The target was an ASCH domain-containing protein from Pseudomonas, possibly a single domain of the full protein, and the starting design was a 66-residue minibinder. All structures and changes in binding described here were computational predictions, unconfirmed by measurement.

Target sequence: MVAFNFMARFAPSVEDGTKRQTIRAAGKRRPPRRGEQLQLYTGMRTRNCRLLRTAPCKAVYPIAMDLAARRVRVQTGDVMGELDAEEVNHLAQADGFATAADFFEYFAATHGQTFAGHLIEWEV

Starting binder sequence: LEKLKKEILKKFAKLPEYKAFLKSDRGEFLHIKLKFAKSKEEIRKIFLQMAEVMGLSEEEFERIIQ

Computed backbone of the complex, before any changes:
Amino acid sequence: MVAFNFMARFAPSVEDGTKRQTIRAAGKRRPPRRGEQLQLYTGMRTRNCRLLRTAPCKAVYPIAMDLAARRVRVQTGDVMGELDAEEVNHLAQADGFATAADFFEYFAATHGQTFAGHLIEWEV
Amino acid sequence: LEKLKKEILKKFAKLPEYKAFLKSDRGEFLHIKLKFAKSKEEIRKIFLQMAEVMGLSEEEFERIIQ
């Protein structure tokens, strides 16, 4: 059972099922595994904490981004493949951003020029 | 467009190579690309790549999707 917190801006789309994925930086916590139950919250560690959705993890893919060049690579087993620009735009929208520009600016503000982590998807 | 993806996938599912393709690393990556494809041209290009991985000729691919 794995819990994820979402900023208030993403909470409505997580709750209604239109946002079905999140991108999280690699860190000390292991990523979830396919089939694990995810608990998706907003306002964790506050009095406004609310469970948005519980859902099984559908997929987890290592993801690497060159935030300055706006390039995205996704790993499936031994394949490291790059998304084209149109696919990147649609990935950004699926992640809850209006534009790819907003998506990359958001990640660059906290990660600088490069990002390494996981694309995590859940069933709705 | 999601109906188009589903229709072509149903046709591909009848191929004997499809089960092995689904388990492959390349097949999984191509399905990620397909998820984010939003135009007929993009969808067609991705399915052609899938057909190539499964060993189909371009002519066999064209027959399947017609």
């Amino acid at each position: 059972m794995v819990a994820f917190n979402f900023m208030a801006r993403f909470a409505p789309s997580v709750e209604d099922g239109t946002k079905r994925q999140t991108i999280r930086a690699a860190g000390k916590r292991r990523p979830p595994r396919r089939g694990e139950q995810l608990q998706l919250y907003t306002g964790m560690r506050t009095r406004n904490c609310r469970l948005l959705r519980t859902a099984p993890c559908k997929a987890v893919y290592p993801i690497a981004m060159d935030l300055a060049a706006r390039r995205v690579r996704v790993q499936t087993g031994d394949v490291m493949g790059e998304l084209d620009a149109e696919e990147v735009n649609h990935l950004a929208q699926a992640d809850g951003f209006a534009t790819a520009a907003d998506f990359f600016e958001y990640f660059a503000a906290t990660h600088g020029q490069t990002f390494a982590g996981h694309l995590i998807e859940w069933e709705v | 467009l999601e109906k188009l993806k589903k229709e072509i996938l149903k046709k591909f599912a009848k191929l004997p190579e499809y089960k092995a393709f689904l388990k492959s690393d390349r097949g999984e990556f191509l399905h990620i690309k397909l998820k984010f494809a939003k135009s007929k041209e993009e969808i067609r290009k991705i399915f052609l790549q899938m057909a190539e991985v499964m060993g189909l000729s371009e002519e066999e691919f064209e027959r399947i999707i017609q």

The binder lay against the target mainly through its third helix. Its Asp25 and Phe29 covered the target's strands and loop from Thr76 to Leu83, while its Glu28 and Ile32 met the target's Tyr61. The binder's Glu28, Lys33 and Lys35 formed salt bridges with the target's Arg34, Glu87 and Glu121, respectively. Farther along, binder Phe36 rested against a target helix at Glu87, His90 and Leu91, and Glu42, in the binder's fourth helix, sat near the target's Asp84, Glu86 and Glu87.

Each step made substitutions in the parent sequence, meaning the best design up to that point, and was compared with it.

## Step 1: positions 36 and 46

The variant with phenylalanine 36 to tyrosine and isoleucine 46 to threonine far outperformed the parent sequence in predicted binding. Tyr36 kept the ring's contacts with the target's Glu87, His90 and Leu91 and the backbone hydrogen bond to His90, and added a hydrogen bond to the target's Gln21. Position 46 only grazed Glu87 before and after. The new hydroxyl was therefore the likelier cause, though it was not tested alone. Both substitutions were carried forward.

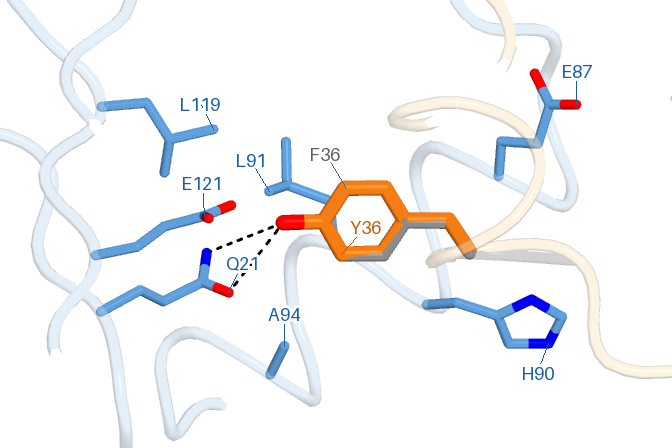
Phenylalanine 36 to tyrosine near Gln21, Glu87, His90 and Leu91, with the old side chain gray, the new one orange and target residues blue. These views use one predicted model apiece and draw its polar contacts as dashes; the text goes by what most predictions agree on, which may be fewer bonds.

## Step 2: positions 28 and 42

The computed call for glutamate 28 to lysine with glutamate 42 to serine was a gain in binding. Lys28 gave up the salt bridge to the target's Arg34 and the contacts with Tyr61, keeping only Thr76. Ser42 replaced a like-charge encounter with the target's Glu86 with a hydrogen bond. Removing negative charge near an acidic surface may have outweighed the losses. Both substitutions entered the parent sequence.

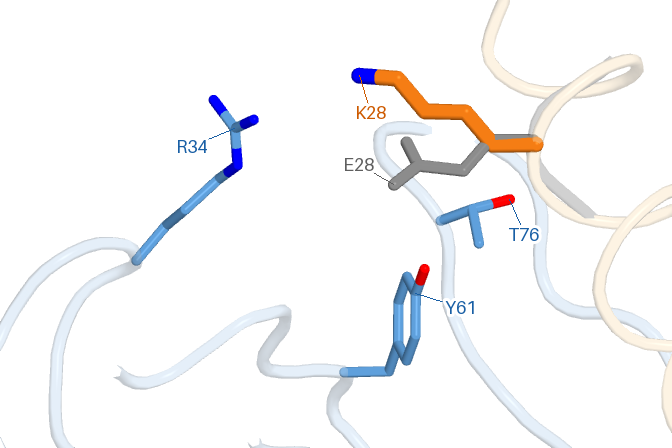
Glutamate 28 to lysine beside the target's Arg34, Tyr61 and Thr76.

## Step 3: positions 28 and 29

Lysine 28 to phenylalanine with phenylalanine 29 to methionine showed greatly reduced predicted binding. The variant could not be placed reliably, so its contacts were unknown. In the parent, Phe29 spanned the target's Thr76, Val79, Gly81, Glu82 and Leu83, a patch that flexible methionine may have covered less well than a flat ring.

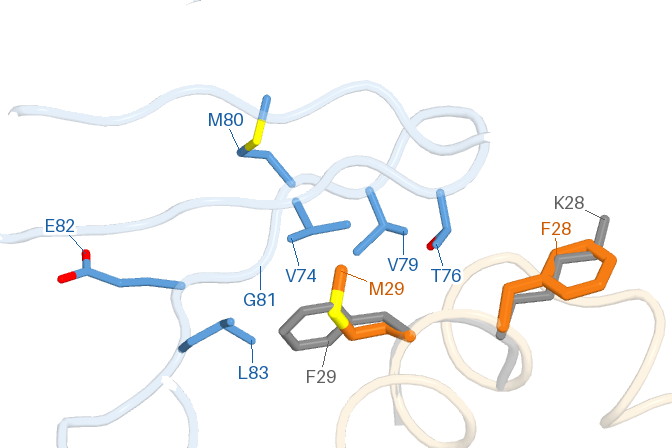
Phenylalanine 29 to methionine and lysine 28 to phenylalanine near the target's Thr76, Val79 and Leu83.

## Step 4: positions 25 and 39

Carrying aspartate 25 to lysine and serine 39 to isoleucine, the binder was severely impaired in modelled binding. No dependable pose emerged. Asp25 had fitted against the target's Thr76, Gly77 and Val79 and hydrogen-bonded to the backbone of Asp78, while Ser39, in a binder loop, had only brushed Glu86. Either replacement could have been responsible.

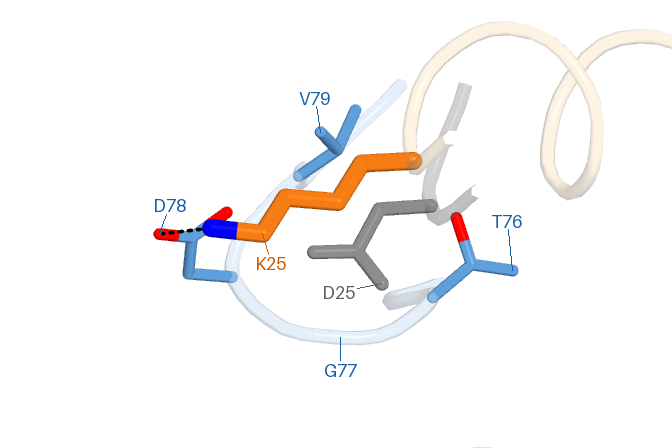
Aspartate 25 to lysine beside the target's Thr76, Gly77, Asp78 and Val79.

## Step 5: positions 28 and 33

Lysine 28 to glutamate with lysine 33 to glutamate was predicted to fall far short of the parent sequence. The binding geometry was uncertain, but Glu33 would have put a negative charge where Lys33 had paired with the target's Glu87. Since earlier designs had docked with Glu28, repulsion at position 33 seemed the more probable problem.

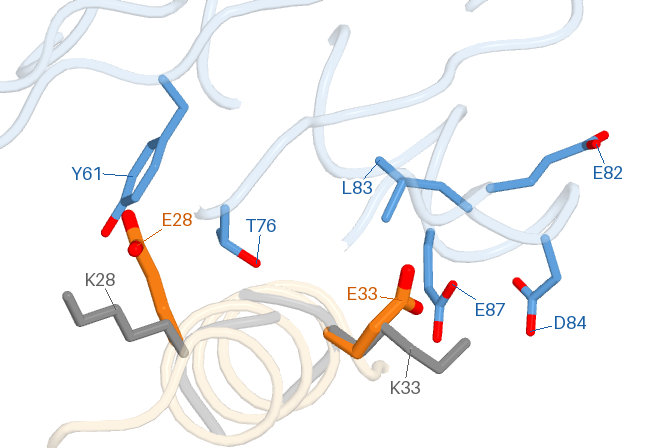
Lysines 33 and 28 to glutamate, laid onto the earlier pose near the target's Glu87 and Thr76.

## Step 6: positions 1 and 28

For leucine 1 to methionine with lysine 28 to arginine, the predicted result was a gain in binding. Neither residue at position 1 made steady contact with the target, and Arg28 leaned on the target's Thr76 as lysine had. The contacts did not explain the gain. Both substitutions were carried forward.

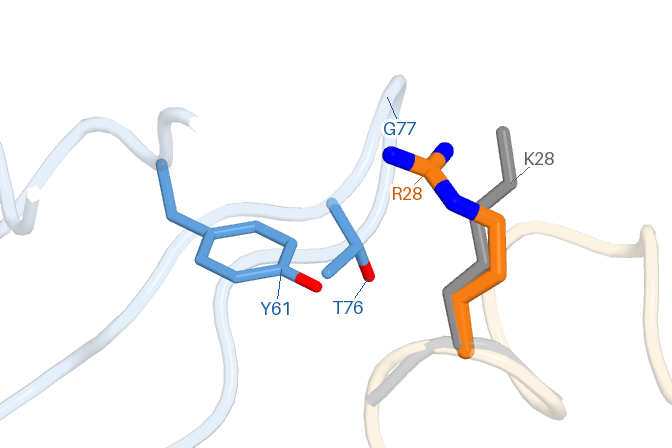
Lysine 28 to arginine near the target's Tyr61, Thr76 and Gly77.

## Step 7: positions 25 and 38

Aspartate 25 to lysine with lysine 38 to methionine showed much weaker computed binding. Lys25 formed a salt bridge with the target's Asp78 but lost the hydrogen bond to its backbone and the packing against Thr76 and Gly77. Met38 kept lysine's contacts with the target's Glu86 and His90. Elsewhere, binder Phe29 left Val79 and binder Lys35 lost a hydrogen bond to Gln21. The new charge pair apparently did not make up for the altered fit.

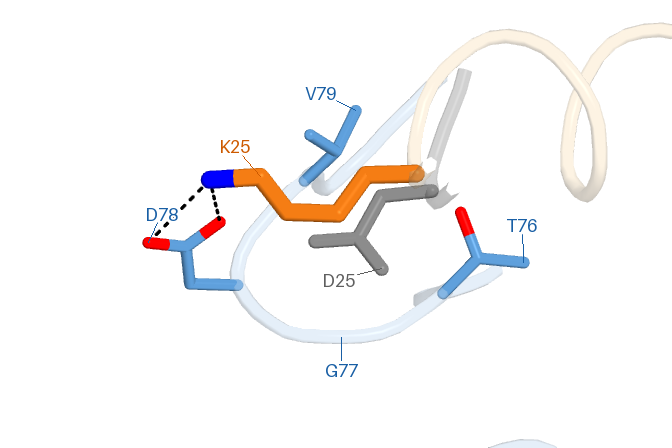
Aspartate 25 to lysine next to the target's Thr76, Asp78 and Val79.

## Step 8: positions 36 and 39

With tyrosine 36 to alanine and serine 39 to tryptophan, the binder was heavily impaired in predicted binding. Its position on the target was unresolved. Alanine removed the ring that had lain against the target's Glu87, His90 and Leu91 and the hydroxyl that reached Gln21. Tryptophan added bulk where Ser39, in this parent, hydrogen-bonded to the target's Glu86 through both backbone and side chain.

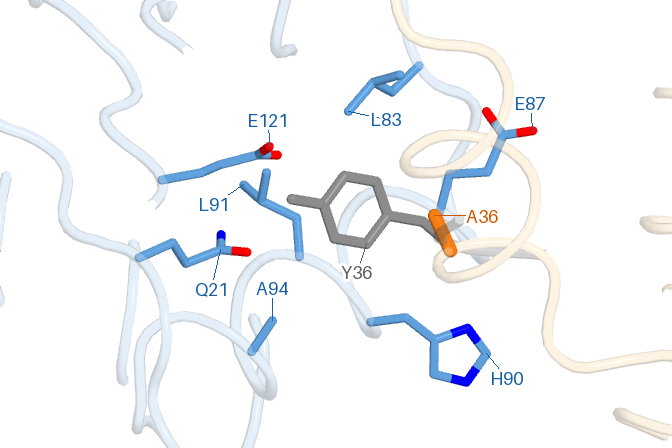
Tyrosine 36 to alanine, laid onto the earlier pose among the target's Gln21, His90 and Leu91.

## Step 9: positions 28 and 33

The variant with arginine 28 to glutamine and lysine 33 to histidine badly underperformed the parent sequence in modelled binding. Gln28 still touched the target's Thr76. His33 reached the target's Leu83 but traded the Glu87 salt bridge for a hydrogen bond. Binder Phe29 shifted away from Glu82 and Leu83 toward Val74 and Thr76. Both that shift and the loss of positive charge could have contributed.

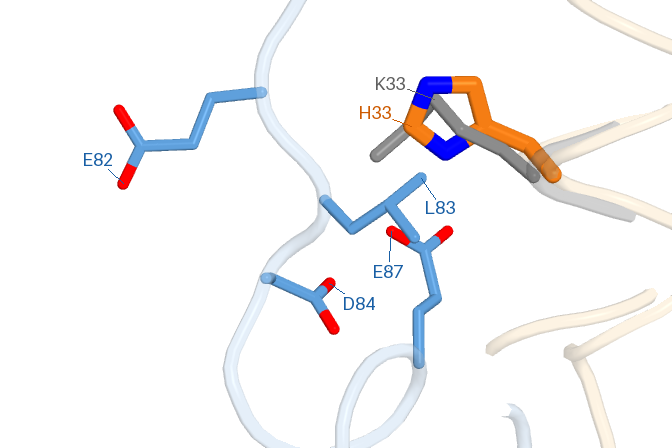
Lysine 33 to histidine beside the target's Leu83, Asp84 and Glu87.

## Step 10: positions 32 and 36

The computed call for isoleucine 32 to serine with tyrosine 36 to leucine was a large loss, and no trustworthy complex was obtained. Serine offered little nonpolar surface to the target's Tyr61, where Ile32 had rested. Leucine was hydrophobic, but lacked tyrosine's flat face and could not hydrogen-bond to the target's Gln21 through its side chain.

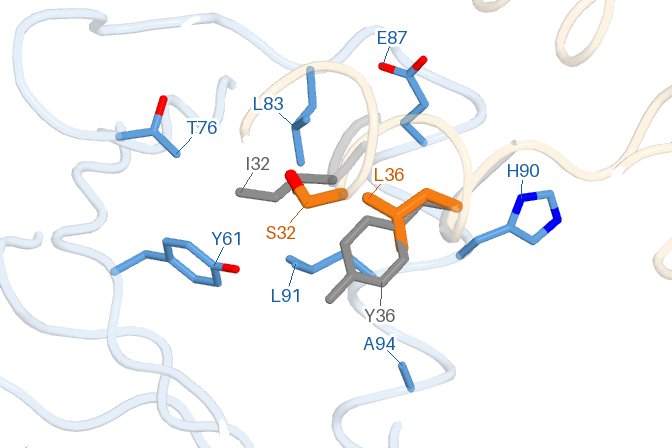
Tyrosine 36 to leucine and isoleucine 32 to serine, laid onto the earlier pose near the target's Tyr61, His90 and Leu91.

## Step 11: positions 28 and 36

Arginine 28 to valine with tyrosine 36 to lysine showed sharply reduced predicted binding. The model did not settle on a pose. Valine shortened and neutralized the side chain beside the target's Thr76. Lys36 might have complemented the target's Glu87, but a thin, charged chain was probably a poor replacement for a ring next to Leu91.

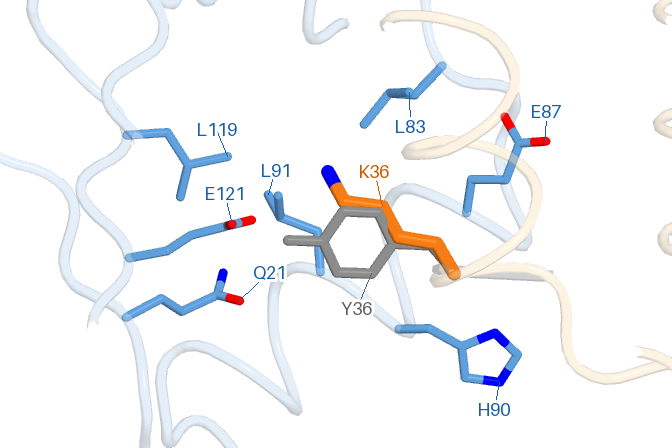
Tyrosine 36 to lysine, laid onto the earlier pose near the target's Gln21, Glu87 and Leu91.

## Step 12: positions 33 and 36

Carrying lysine 33 to arginine and tyrosine 36 to lysine, the binder was expected to bind far less well. Its placement was again doubtful. Arginine preserved the charge that had paired with the target's Glu87, which cast more suspicion on the missing tyrosine, although the bulkier Arg33 could not be cleared.

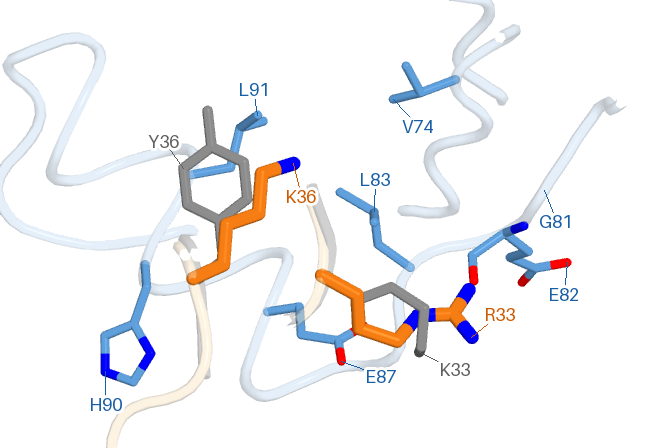
Tyrosine 36 to lysine and lysine 33 to arginine, laid onto the earlier pose near the target's Leu83, Glu87 and His90.

## Step 13: positions 36 and 42

Tyrosine 36 to isoleucine with serine 42 to tyrosine fell well below the parent sequence in computed binding. No contacts could be assigned with confidence. Branched isoleucine would neither reproduce the ring's packing against the target's His90 and Leu91 nor bond to Gln21, and Tyr42 may have crowded the target's Glu86, serine's hydrogen-bond partner.

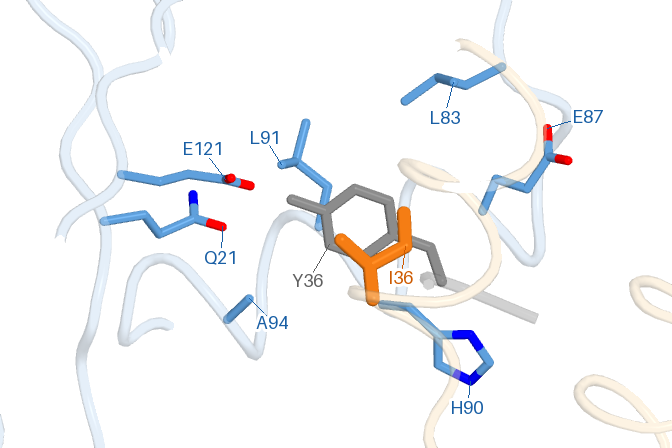
Tyrosine 36 to isoleucine among the target's Gln21, Glu87, His90 and Leu91.

## Step 14: positions 29 and 37

The prediction for phenylalanine 29 to leucine with alanine 37 to leucine was a large loss of binding. Leu29 retained only Gly81 from the target patch that phenylalanine had covered. Leu37, in the binder's loop, pressed more closely on the target's Glu86 and Glu87, and binder Lys33 gained a hydrogen bond to the Glu82 backbone. However, binder Lys35 and Ser39 lost hydrogen bonds to Gln21 and Glu86, respectively. The shrunken footprint at position 29 was a plausible cause.

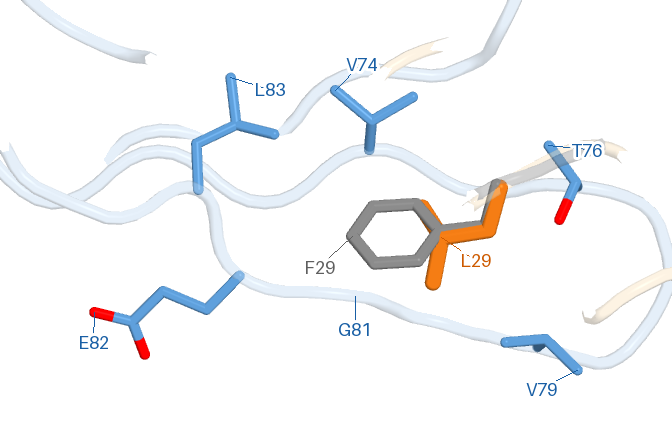
Phenylalanine 29 to leucine over the target's Thr76, Val79, Gly81 and Leu83.

## Step 15: positions 32 and 36

Isoleucine 32 to lysine with tyrosine 36 to lysine showed greatly reduced modelled binding, with no credible docking arrangement. Both substitutions put charges where side chains had packed closely, against the target's Tyr61 and Leu91. Shielding those charges from water would probably have been costly.

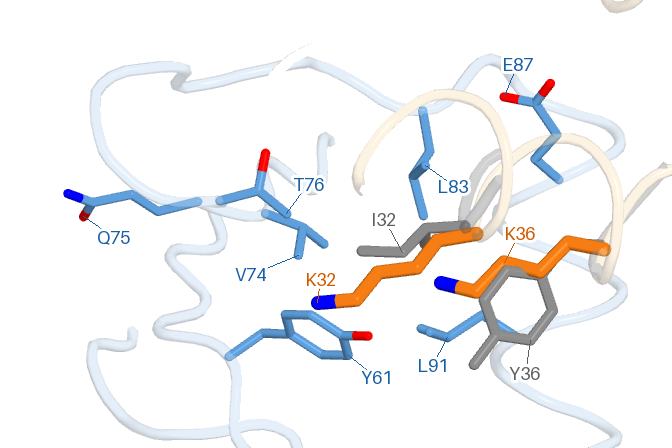
Tyrosine 36 and isoleucine 32 to lysine, laid onto the earlier pose near the target's Tyr61, Glu87 and Leu91.

## Step 16: positions 25 and 32

With aspartate 25 to glycine and isoleucine 32 to valine, the binder was essentially unchanged in predicted binding. Gly25 kept only the backbone hydrogen bond to the target's Thr76, Val32 still met Tyr61, and binder Phe29 gained a backbone hydrogen bond to Thr76. The aspartate side chain thus appeared dispensable here, perhaps because its lost contacts were offset by relief of repulsion from the target's Asp78. The parent sequence was retained.

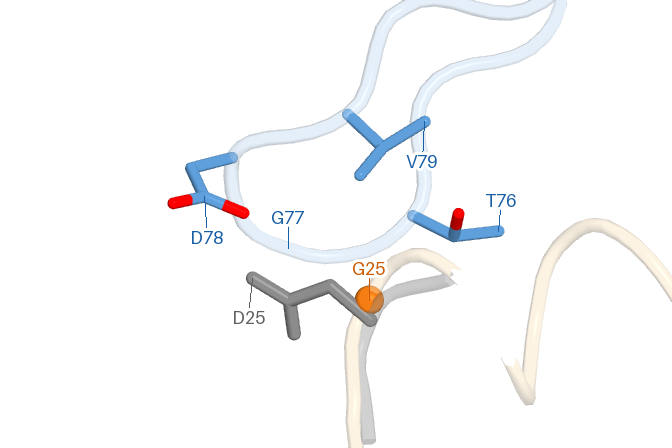
Aspartate 25 to glycine beside the target's Thr76, Gly77, Asp78 and Val79.

## Step 17: positions 29 and 32

The variant with phenylalanine 29 to arginine and isoleucine 32 to lysine trailed the parent sequence by a wide margin in predicted binding. It yielded no reliable pose. Long, charged side chains replaced the hydrophobic pair that had faced the target's Val79, Leu83 and Tyr61, and probably suited that surface poorly.

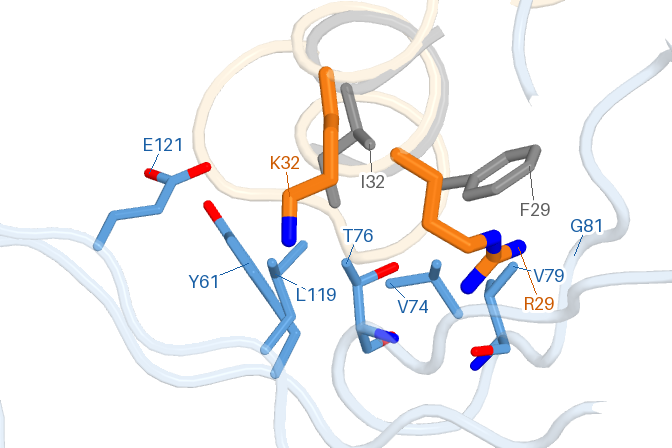
Phenylalanine 29 to arginine and isoleucine 32 to lysine, laid onto the earlier pose near the target's Tyr61, Thr76 and Val79.

## Step 18: positions 32 and 42

The computed call for isoleucine 32 to leucine with serine 42 to glutamate was a large loss. Leu32 kept the target's Tyr61 and also reached Val74. Glu42 restored the like-charge encounter with the target's Glu86, and the binder's Lys38 and Ser39 lost their backbone hydrogen bonds to that residue. This pointed toward the glutamate, consistent with step 2, though neither step isolated it.

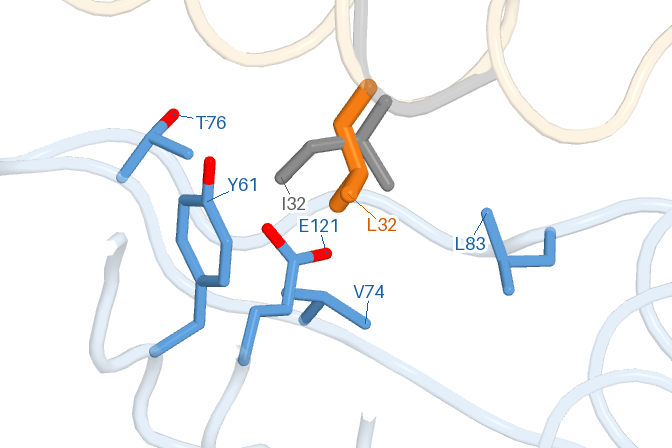
Isoleucine 32 to leucine near the target's Tyr61 and Val74.

## Step 19: positions 32 and 33

Isoleucine 32 to tryptophan with lysine 33 to arginine showed much poorer predicted binding. The complex was too uncertain for its contacts to be read. Tryptophan may have been too large for the space beside the target's Tyr61. Arginine could in principle still have paired with Glu87, but it had also been present in the loss at step 12.

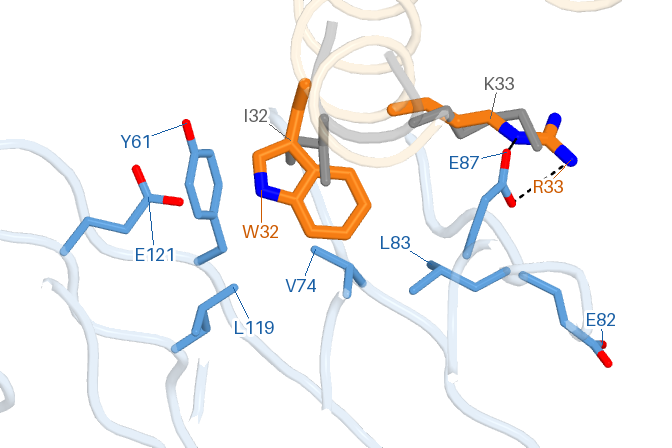
Isoleucine 32 to tryptophan and lysine 33 to arginine near the target's Tyr61, Leu83 and Glu87.

## The final design and the target's preferences

The best design came from step 6. It differed from the start by leucine 1 to methionine, glutamate 28 to arginine, phenylalanine 36 to tyrosine, glutamate 42 to serine and isoleucine 46 to threonine. Its interface was modelled with confidence, and its predicted binding was far better than the starting design's.

Final binder sequence: MEKLKKEILKKFAKLPEYKAFLKSDRGRFLHIKLKYAKSKESIRKTFLQMAEVMGLSEEEFERIIQ

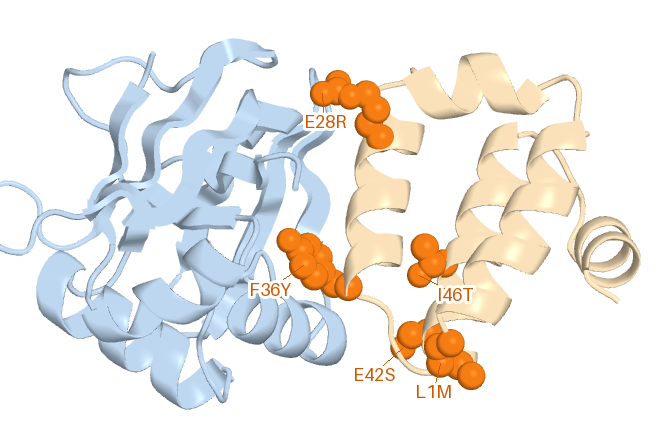
The final complex, with the target pale blue, the binder pale orange and side chains that differ from the start as orange spheres.

Substitutions were always paired, so preferences at single positions remained inferences. The predictions favored an interface carried by two aromatic binder residues: Phe29 across the target's Thr76 to Leu83 stretch, and Tyr36 against Glu87, His90 and Leu91 with its hydroxyl reaching Gln21. Between them, position 32 suited a modest aliphatic residue, isoleucine or valine, against the target's Tyr61.

Around this core, the predictions favored binder Lys33 opposite the target's Glu87, arginine at position 28 beside Thr76, and small polar serines at 39 and 42 to hydrogen-bond with Glu86. Binder Lys35 paired with Glu121 throughout the path from start to final design, though it was never varied. Position 25 accepted aspartate or glycine, whereas both variants with lysine there fared badly. The changes to avoid, by these predictions, were non-aromatic residues at 29 or 36, polar or very bulky residues at 32, large side chains at 39 or 42, and negative charge facing the target's Glu86 and Glu87.